Interviewer: The target is a bacterial PD(D/E)XK endonuclease domain-containing protein, with this sequence: MRSIGQRGELLVAERLIAHGWGVAHPLSDTARFDLLTVKGDRLLRVQVKSTQKQHSYKDSRPHYQFQLAHGLSSKKRYDPHDVDFFICCALDTQKFWVIPYGAIRSLTLKIYNGKTGKIHAYREAWHLLECDKE

The starting nanobody, numbered sequentially along the chain, is: QVQLVESGGGLVQAGGSLRLSCAASRSDIVLAWMGWYRQAPGKQRELVADIYGFDNTKYADSVKGRFTIARDNAKNTAYLQMNSLKPEDTAVYYCNAKPYGILGKDLWGQGTQVTVSS

In silico complex, binder last:
Amino acid sequence: MRSIGQRGELLVAERLIAHGWGVAHPLSDTARFDLLTVKGDRLLRVQVKSTQKQHSYKDSRPHYQFQLAHGLSSKKRYDPHDVDFFICCALDTQKFWVIPYGAIRSLTLKIYNGKTGKIHAYREAWHLLECDKE
Amino acid sequence: QVQLVESGGGLVQAGGSLRLSCAASRSDIVLAWMGWYRQAPGKQRELVADIYGFDNTKYADSVKGRFTIARDNAKNTAYLQMNSLKPEDTAVYYCNAKPYGILGKDLWGQGTQVTVSS
Repeated sequence: MRSIGQRGELLVAERLIAHGWGVAHPLSDTARFDLLTVKGDRLLRVQVKSTQKQHSYKDSRPHYQFQLAHGLSSKKRYDPHDVDFFICCALDTQKFWVIPYGAIRSLTLKIYNGKTGKIHAYREAWHLLECDKE
Repeated sequence: QVQLVESGGGLVQAGGSLRLSCAASRSDIVLAWMGWYRQAPGKQRELVADIYGFDNTKYADSVKGRFTIARDNAKNTAYLQMNSLKPEDTAVYYCNAKPYGILGKDLWGQGTQVTVSS
């Protein structure tokens, strides 16, 4: 059975290809990114984060939640030299958020329904990958 | 092309303050680094300060405690607050920025003169 992470990587790769990007997968299991994506002279390291459904506690609004950290026992921020973008994928609704590393403020990202909040700017923001158009 | 536009330079007496600004010409570019270098007459260009993302800062030893770098990512703008200026801070100050990615080329401004008189 494919993991949620593997399914997310495949979906993100398809969306990147649909937007005209080449995609490569590291062969080594020591790589600190999930995908390399390339278009022209842009070569970007992408970390994919996936979830299958919204979180729901009895006292809070439903939201998608993504862990933007690595490590099993001690969660750590990714090194800025290892990751250029996070692409977060909600598998149940096939929603995507394209987020530059520098926009991340916490290790846990919560995304609520609706159009409010700063995270909305990154919804389907594939254009951010092409930030220096020639 | 994306251009970096500096402002805020000028002439100031020792002990004074200046605030430099650097804005990218387009808001649709996403920059990993923004920062400042300076070059005094007869000297090599040196790093003054840079900022990665919104809070990962680095300063030259000669300016620590006196200069503060910040950025407003929504405006693609970096700021350098220069306090307690000394004559040895006199230089042309260059804005520098780097987009995300492995192969991205640095962007450079044209420079702004800062002159500190005693």

Designer: Every structure and binding effect here is computed rather than measured.

Interviewer: How would you characterise the impact of W33T, in CDR1, on the bound state?

Designer: It is predicted to be stabilised. Trp33 only grazes target His81, and threonine makes no lasting contact. Binder Val30 also loses target Leu128, and binder Tyr100 loses target Tyr101, so the contacts don't explain the gain. Thr33 is carried forward.

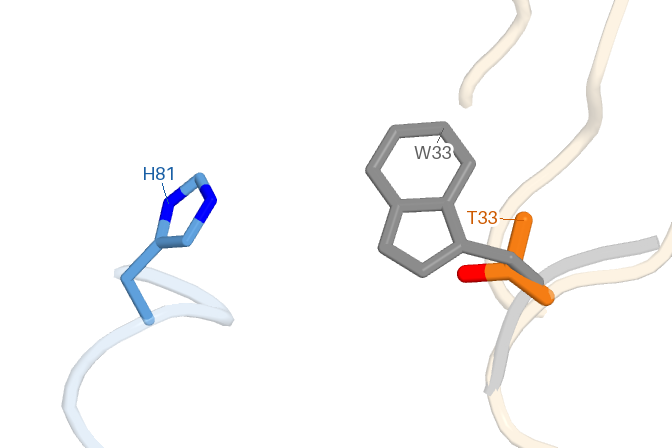
W33T beside target His81, with the old side chain gray, the new one orange and the target blue. These views use one predicted model apiece and draw its polar contacts as dashes; a bond that most other predictions lack is treated as absent in the text.

Interviewer: Is V30H, also in CDR1, favourable or unfavourable for binding?

Designer: Unfavourable, the prediction says. Valine and histidine both rest against target Pro100, so the reason is unclear. A larger, more polar ring may suit that nonpolar spot less well in this design. Val30 stays.

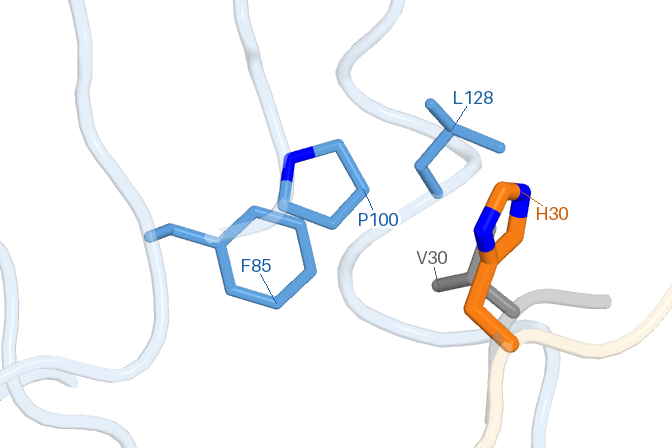
V30H with target Phe85, Pro100 and Leu128.

Interviewer: Would G53K/I102L/G104Y bind better or worse than the best design so far?

Designer: Far worse, as modelled, with no reliable binding position. Before, Ile102 in CDR3 lies against target Leu43 and Arg45 and pairs its backbone with Leu43. Gly53 in CDR2 and Gly104 in CDR3 skim target Gly102 and Asp41, respectively. Large side chains may not fit there, but no single substitution can be blamed.

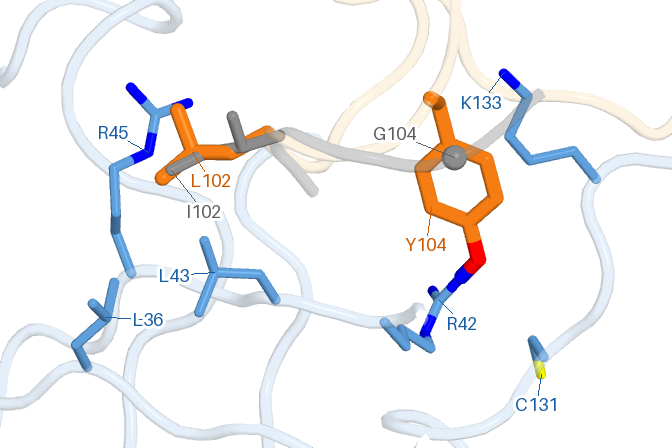
I102L and G104Y near target Arg42, Leu43 and Arg45.

Interviewer: Could G53S/F54M/G101N give the binder a tighter hold?

Designer: No, a far looser hold is expected, and the binder finds no convincing placement. These substitutions remove Gly53, the Phe54 ring that meets target Arg105, and Gly101, whose backbone hydrogen-bonds to target Asp84. Their effects can't be separated, and none is kept.

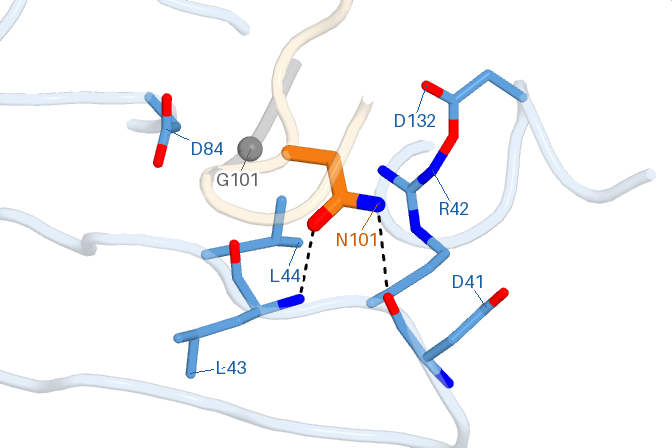
G101N near target Arg42, Leu43 and Asp84.

Interviewer: What does N56D, in CDR2, do to the bound state?

Designer: It stabilises it in the prediction. Asn56 merely brushes target Pro80, whereas aspartate forms a salt bridge with target Arg77, and that charge pairing probably drives the gain. Nearby, binder Tyr52 trades target Tyr101 for His81, and binder Phe54 reaches target Ile104. This becomes the best design so far.

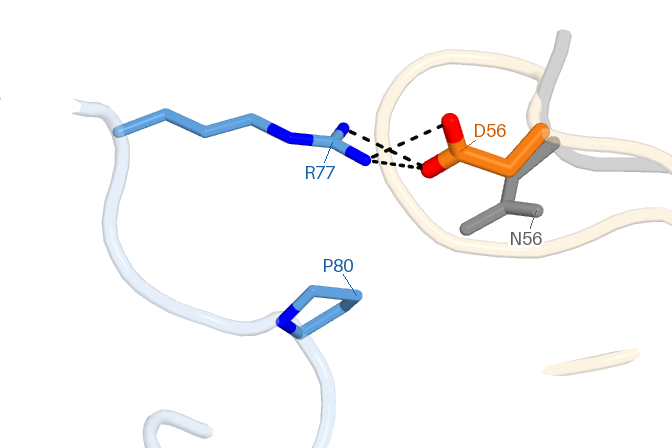
N56D with target Arg77 and Pro80.

Interviewer: Is Y100H, in CDR3, favourable or unfavourable?

Designer: Strongly unfavourable, as computed. Tyr100 lies against target Asp84, Phe85 and Pro100 and hydrogen-bonds to the backbone of target Gly102. Histidine keeps the main-chain bond to target Arg42 and Asp84 packing, but gives up Phe85, Pro100 and Gly102 for Tyr101 and a bond to Asp84's backbone. The smaller ring seems poorly seated here, despite new CDR1 contacts. Tyr100 stays.

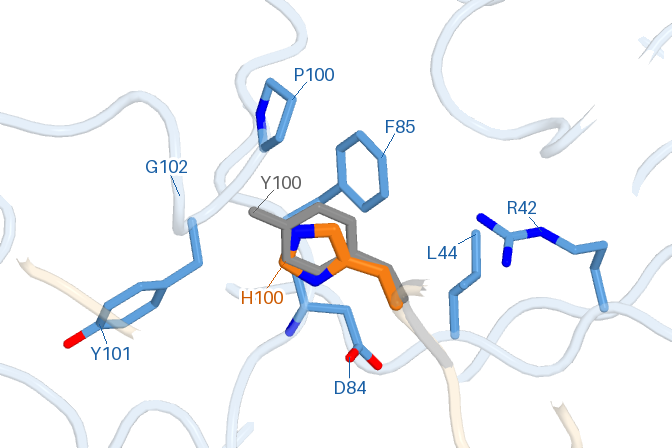
Y100H among target Asp84, Phe85, Pro100, Tyr101 and Gly102.

Interviewer: Would K98R, in CDR3, bind better or worse?

Designer: Far worse, by prediction. The positive charge is conserved, and neither side chain holds a steady contact with the target, so the contacts offer no explanation. Lys98 is retained.

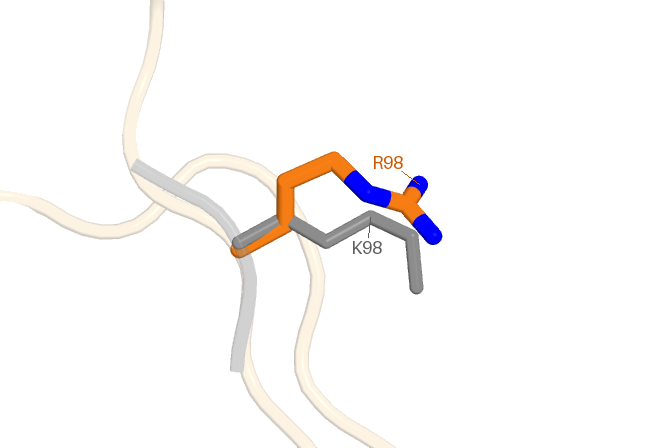
K98R, with no target residue close enough to be drawn.

Interviewer: Could L103T, in CDR3, tighten the hold?

Designer: No, the modelled hold stays similar. Leucine makes a hydrophobic contact with target Leu43, while threonine instead hydrogen-bonds to the backbone of target Asp41. One interaction apparently compensates for the other, and Leu103 remains.

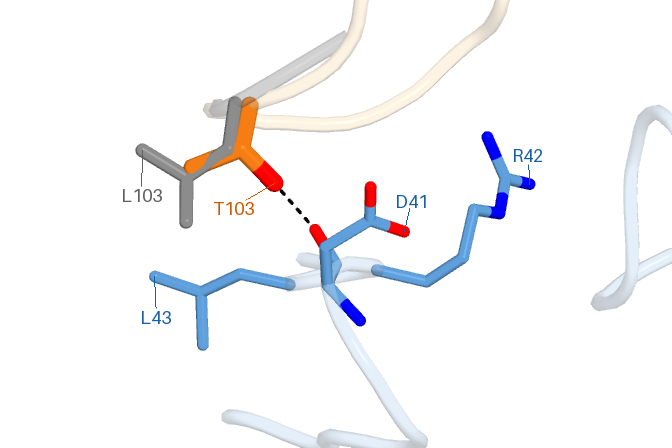
L103T with target Asp41, Arg42 and Leu43.

Interviewer: How does I29V/V30H/Y100H affect the bound state?

Designer: It is predicted to be stabilised, although each histidine was unfavourable alone. Binder position 29 shifts from target Cys131 to Asp132, and His30 stays against target Pro100. His100 now preserves tyrosine's contacts with target Arg42, Asp84, Phe85, Pro100 and Gly102, and adds hydrogen bonds to Asp132 and the backbone of Tyr101. In CDR2, Phe54 gains target Leu68, Tyr78 and Phe86, while Tyr52 loses His81.

That suggests the binder settles differently with these substitutions together, so none earns the credit alone. All are carried forward.

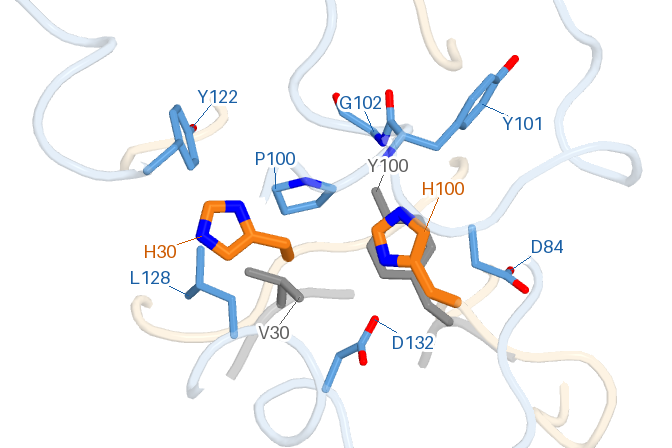
Y100H and V30H near target Asp84, Pro100, Tyr101 and Asp132.

Interviewer: Is L103R favourable or unfavourable?

Designer: Very unfavourable in the prediction, which yields no dependable complex. Leucine's contact with target Leu43 is hydrophobic, and a long, charged side chain may be hard to accommodate there with these neighbours. Leu103 stays.

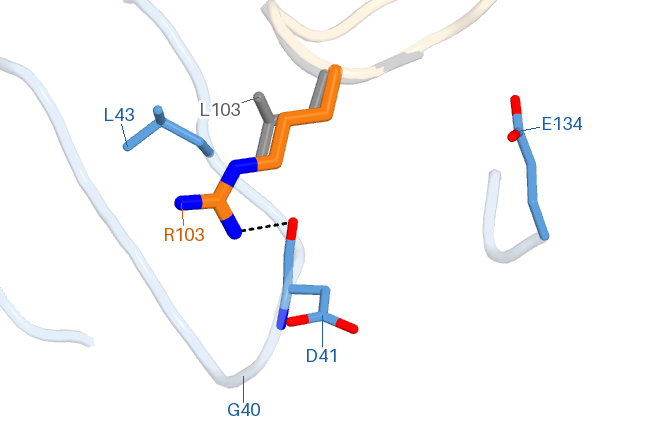
L103R with target Gly40, Asp41, Leu43 and Glu134.

Interviewer: Would G101S bind better or worse than the best design so far?

Designer: It is expected to bind far worse, with no settled placement. Gly101 hydrogen-bonds to target Asp84 through its backbone. Even a small side chain may crowd that approach or disfavour a loop shape that glycine adopts easily.

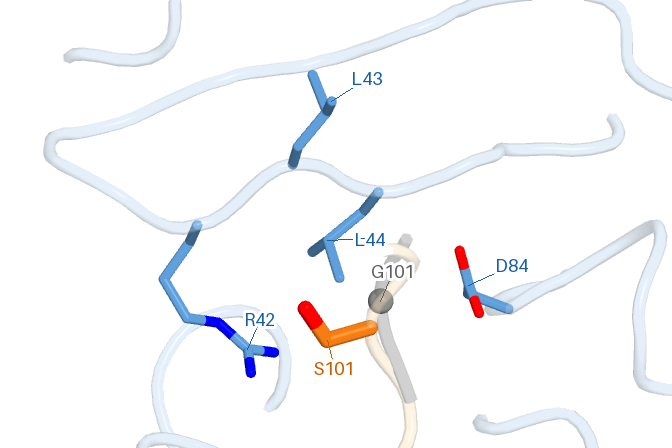
G101S near target Arg42, Leu43, Leu44 and Asp84.

Interviewer: Could F54Y, in CDR2, give a tighter hold?

Designer: No, the computed hold is far looser. Phe54 nestles among target Leu68, Arg77, Tyr78, Phe86, Tyr101, Ile104, Ser106 and Leu107, and pairs its backbone with Ile104. Tyrosine loses Leu68, Tyr78, Phe86, Ser106 and that pairing. Binder Arg71 and His100 also lose hydrogen bonds to target Gly102 and Asp132, respectively. The added hydroxyl probably keeps the ring out of a snug, largely hydrophobic pocket.

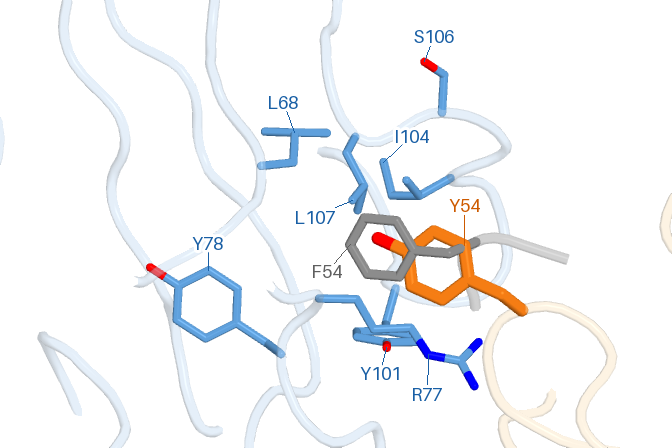
F54Y among target Leu68, Arg77, Tyr78, Tyr101, Ile104 and Leu107.

Interviewer: What is the impact of H30I/H100Y/I102V on the bound state?

Designer: It is heavily destabilised, as modelled. Binder position 30 moves from target Pro100 to Leu128. Tyrosine at 100 still packs, but lacks histidine's hydrogen bonds to target Arg42, Tyr101 and Asp132. Framework Arg71 and Asn73 let go of target Gly102, while Val102 keeps isoleucine's contacts. The lost hydrogen bonds are a plausible cause, though no substitution is isolated.

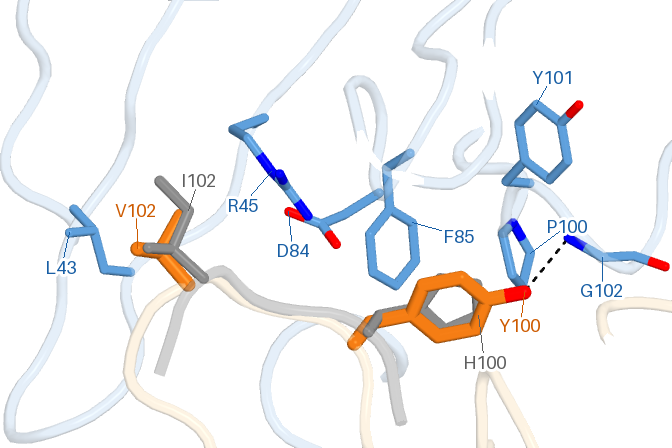
H100Y and I102V near target Leu43, Arg45, Asp84, Phe85 and Pro100.

Interviewer: Is L31F/K98R/L103R favourable or unfavourable?

Designer: Neither; the prediction looks neutral, although each arginine alone was very costly. In CDR1, Phe31 skims target Gly102 as leucine did. Arg98 now reaches target His81 and binder Thr33 meets Pro80, but Arg103 only grazes Asp41 and Leu43. Binder Arg71 loses its bond to target Gly102, and His100 its backbone bond to Asp132. Gains and losses may balance, and the best design so far is unchanged.

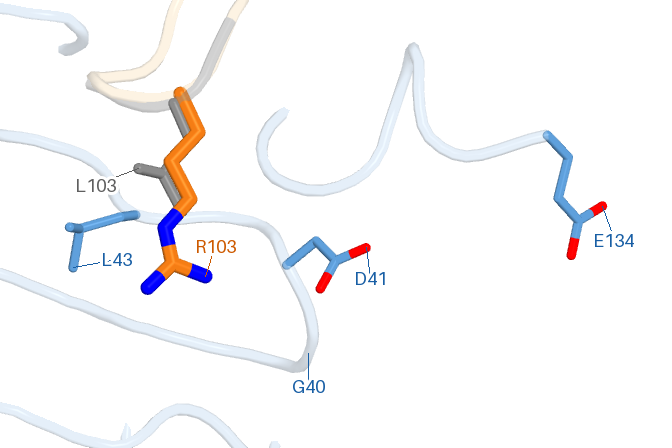
L103R beside target Gly40, Asp41, Leu43 and Glu134.

Interviewer: Would Y52L/F54G/L103I bind better or worse?

Designer: Far worse is the prediction, with no trustworthy binding position. Tyr52 had rested on target Pro80, Leu103 on Leu43, and Phe54 in its pocket. Emptying that pocket is a likely contributor, but the other substitutions may matter too.

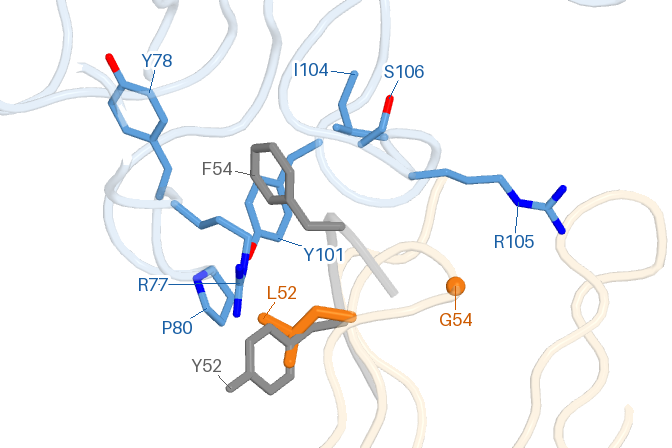
F54G and Y52L, laid onto the earlier design's pose, near target Arg77, Tyr78, Pro80 and Ile104.

Interviewer: Could G101H give the binder a tighter hold?

Designer: No, a much looser one is expected, without a credible placement. As with serine here, and asparagine in combination, the backbone bond to target Asp84 can no longer be relied on. This position seems to need glycine's small size or flexibility.

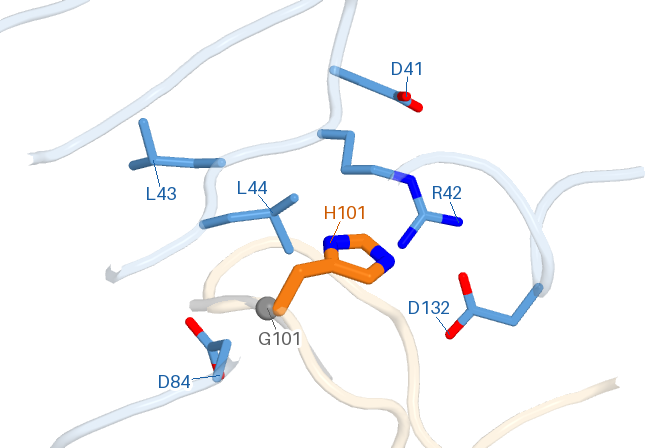
G101H near target Asp41, Arg42, Leu43 and Asp84.

Interviewer: How would you characterise the impact of G104P, in CDR3?

Designer: The predicted bound state is greatly destabilised. Neither glycine nor proline steadily touches the target. However, binder His100 loses its hydrogen bonds to target Asp132, and Val29 slips from Asp132 to Cys131. Proline restricts the backbone, so it may disturb the interface by reshaping the loop.

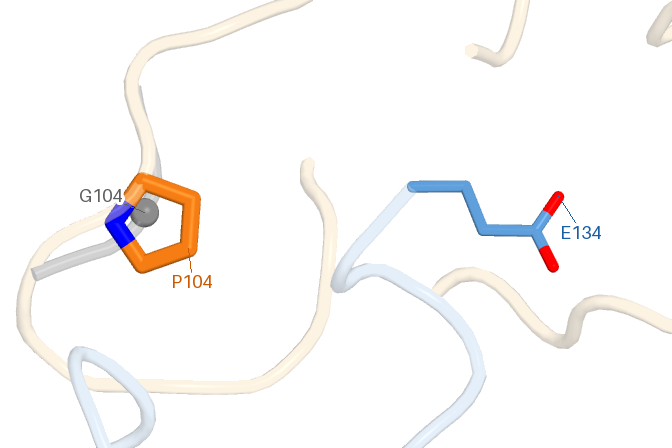
G104P with target Glu134.

Interviewer: Is L31I/G53M/F54L favourable or unfavourable?

Designer: Highly unfavourable, as computed, and no convincing complex emerges. Leu31 had only brushed target Gly102, and Gly53 target Tyr101 and Ile104, while Phe54 filled its pocket. Leucine may fill it poorly, or methionine may crowd its edge; this design can't distinguish them.

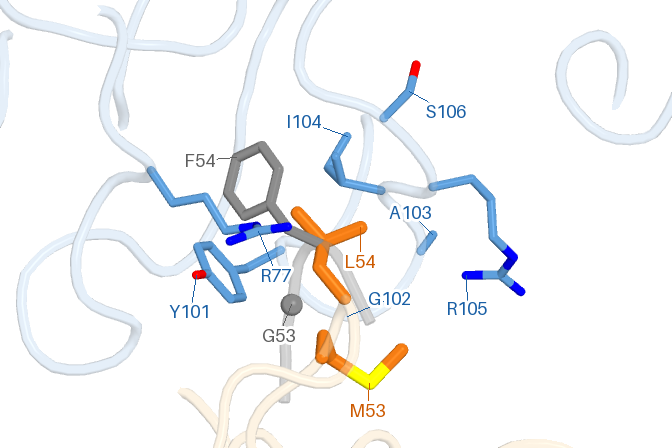
F54L and G53M near target Arg77, Tyr101, Ile104 and Arg105.

Interviewer: Which design is best overall?

Designer: The one carrying I29V/V30H/W33T/N56D/Y100H. It is predicted to bind far better than the start, with moderate confidence in the interface. Its sequence is: QVQLVESGGGLVQAGGSLRLSCAASRSDVHLATMGWYRQAPGKQRELVADIYGFDDTKYADSVKGRFTIARDNAKNTAYLQMNSLKPEDTAVYYCNAKPHGILGKDLWGQGTQVTVSS

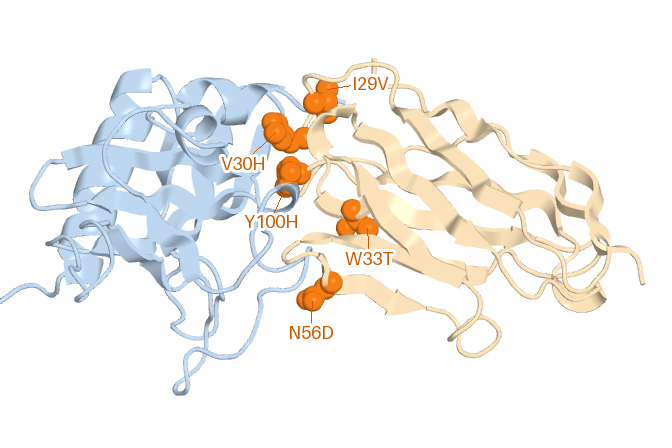
The final complex, with the target pale blue, the binder pale orange and the side chains that differ from the start as orange spheres.

Interviewer: What does this target want from a binder?

Designer: In CDR2, the predictions favour phenylalanine at 54, in the pocket lined by target Leu68, Tyr78, Phe86 and Ile104. Beside it, Asp55 and Asp56 form salt bridges with target Arg105 and Arg77, and Tyr52 covers Pro80. Framework Arg71 and Asn73 hydrogen-bond to the backbone of target Gly102.

In CDR3, they favour histidine at 100, bonding to target Asp132 and the backbone around Tyr101, but only in company with Val29 and His30. Gly101 approaches target Asp84, and a branched hydrophobic residue at 102 lies along Leu43 and Arg45. Position 103 accepts leucine or threonine, and threonine is preferred to tryptophan at 33.

They argue against a side chain at 101, tyrosine at 54, proline at 104, and a lone arginine substitution at 98 or 103. Replacing Gly53 looks risky, though that is seen only in combinations. Substitutions are best judged together, since some that are predicted to be costly alone become neutral or helpful in company.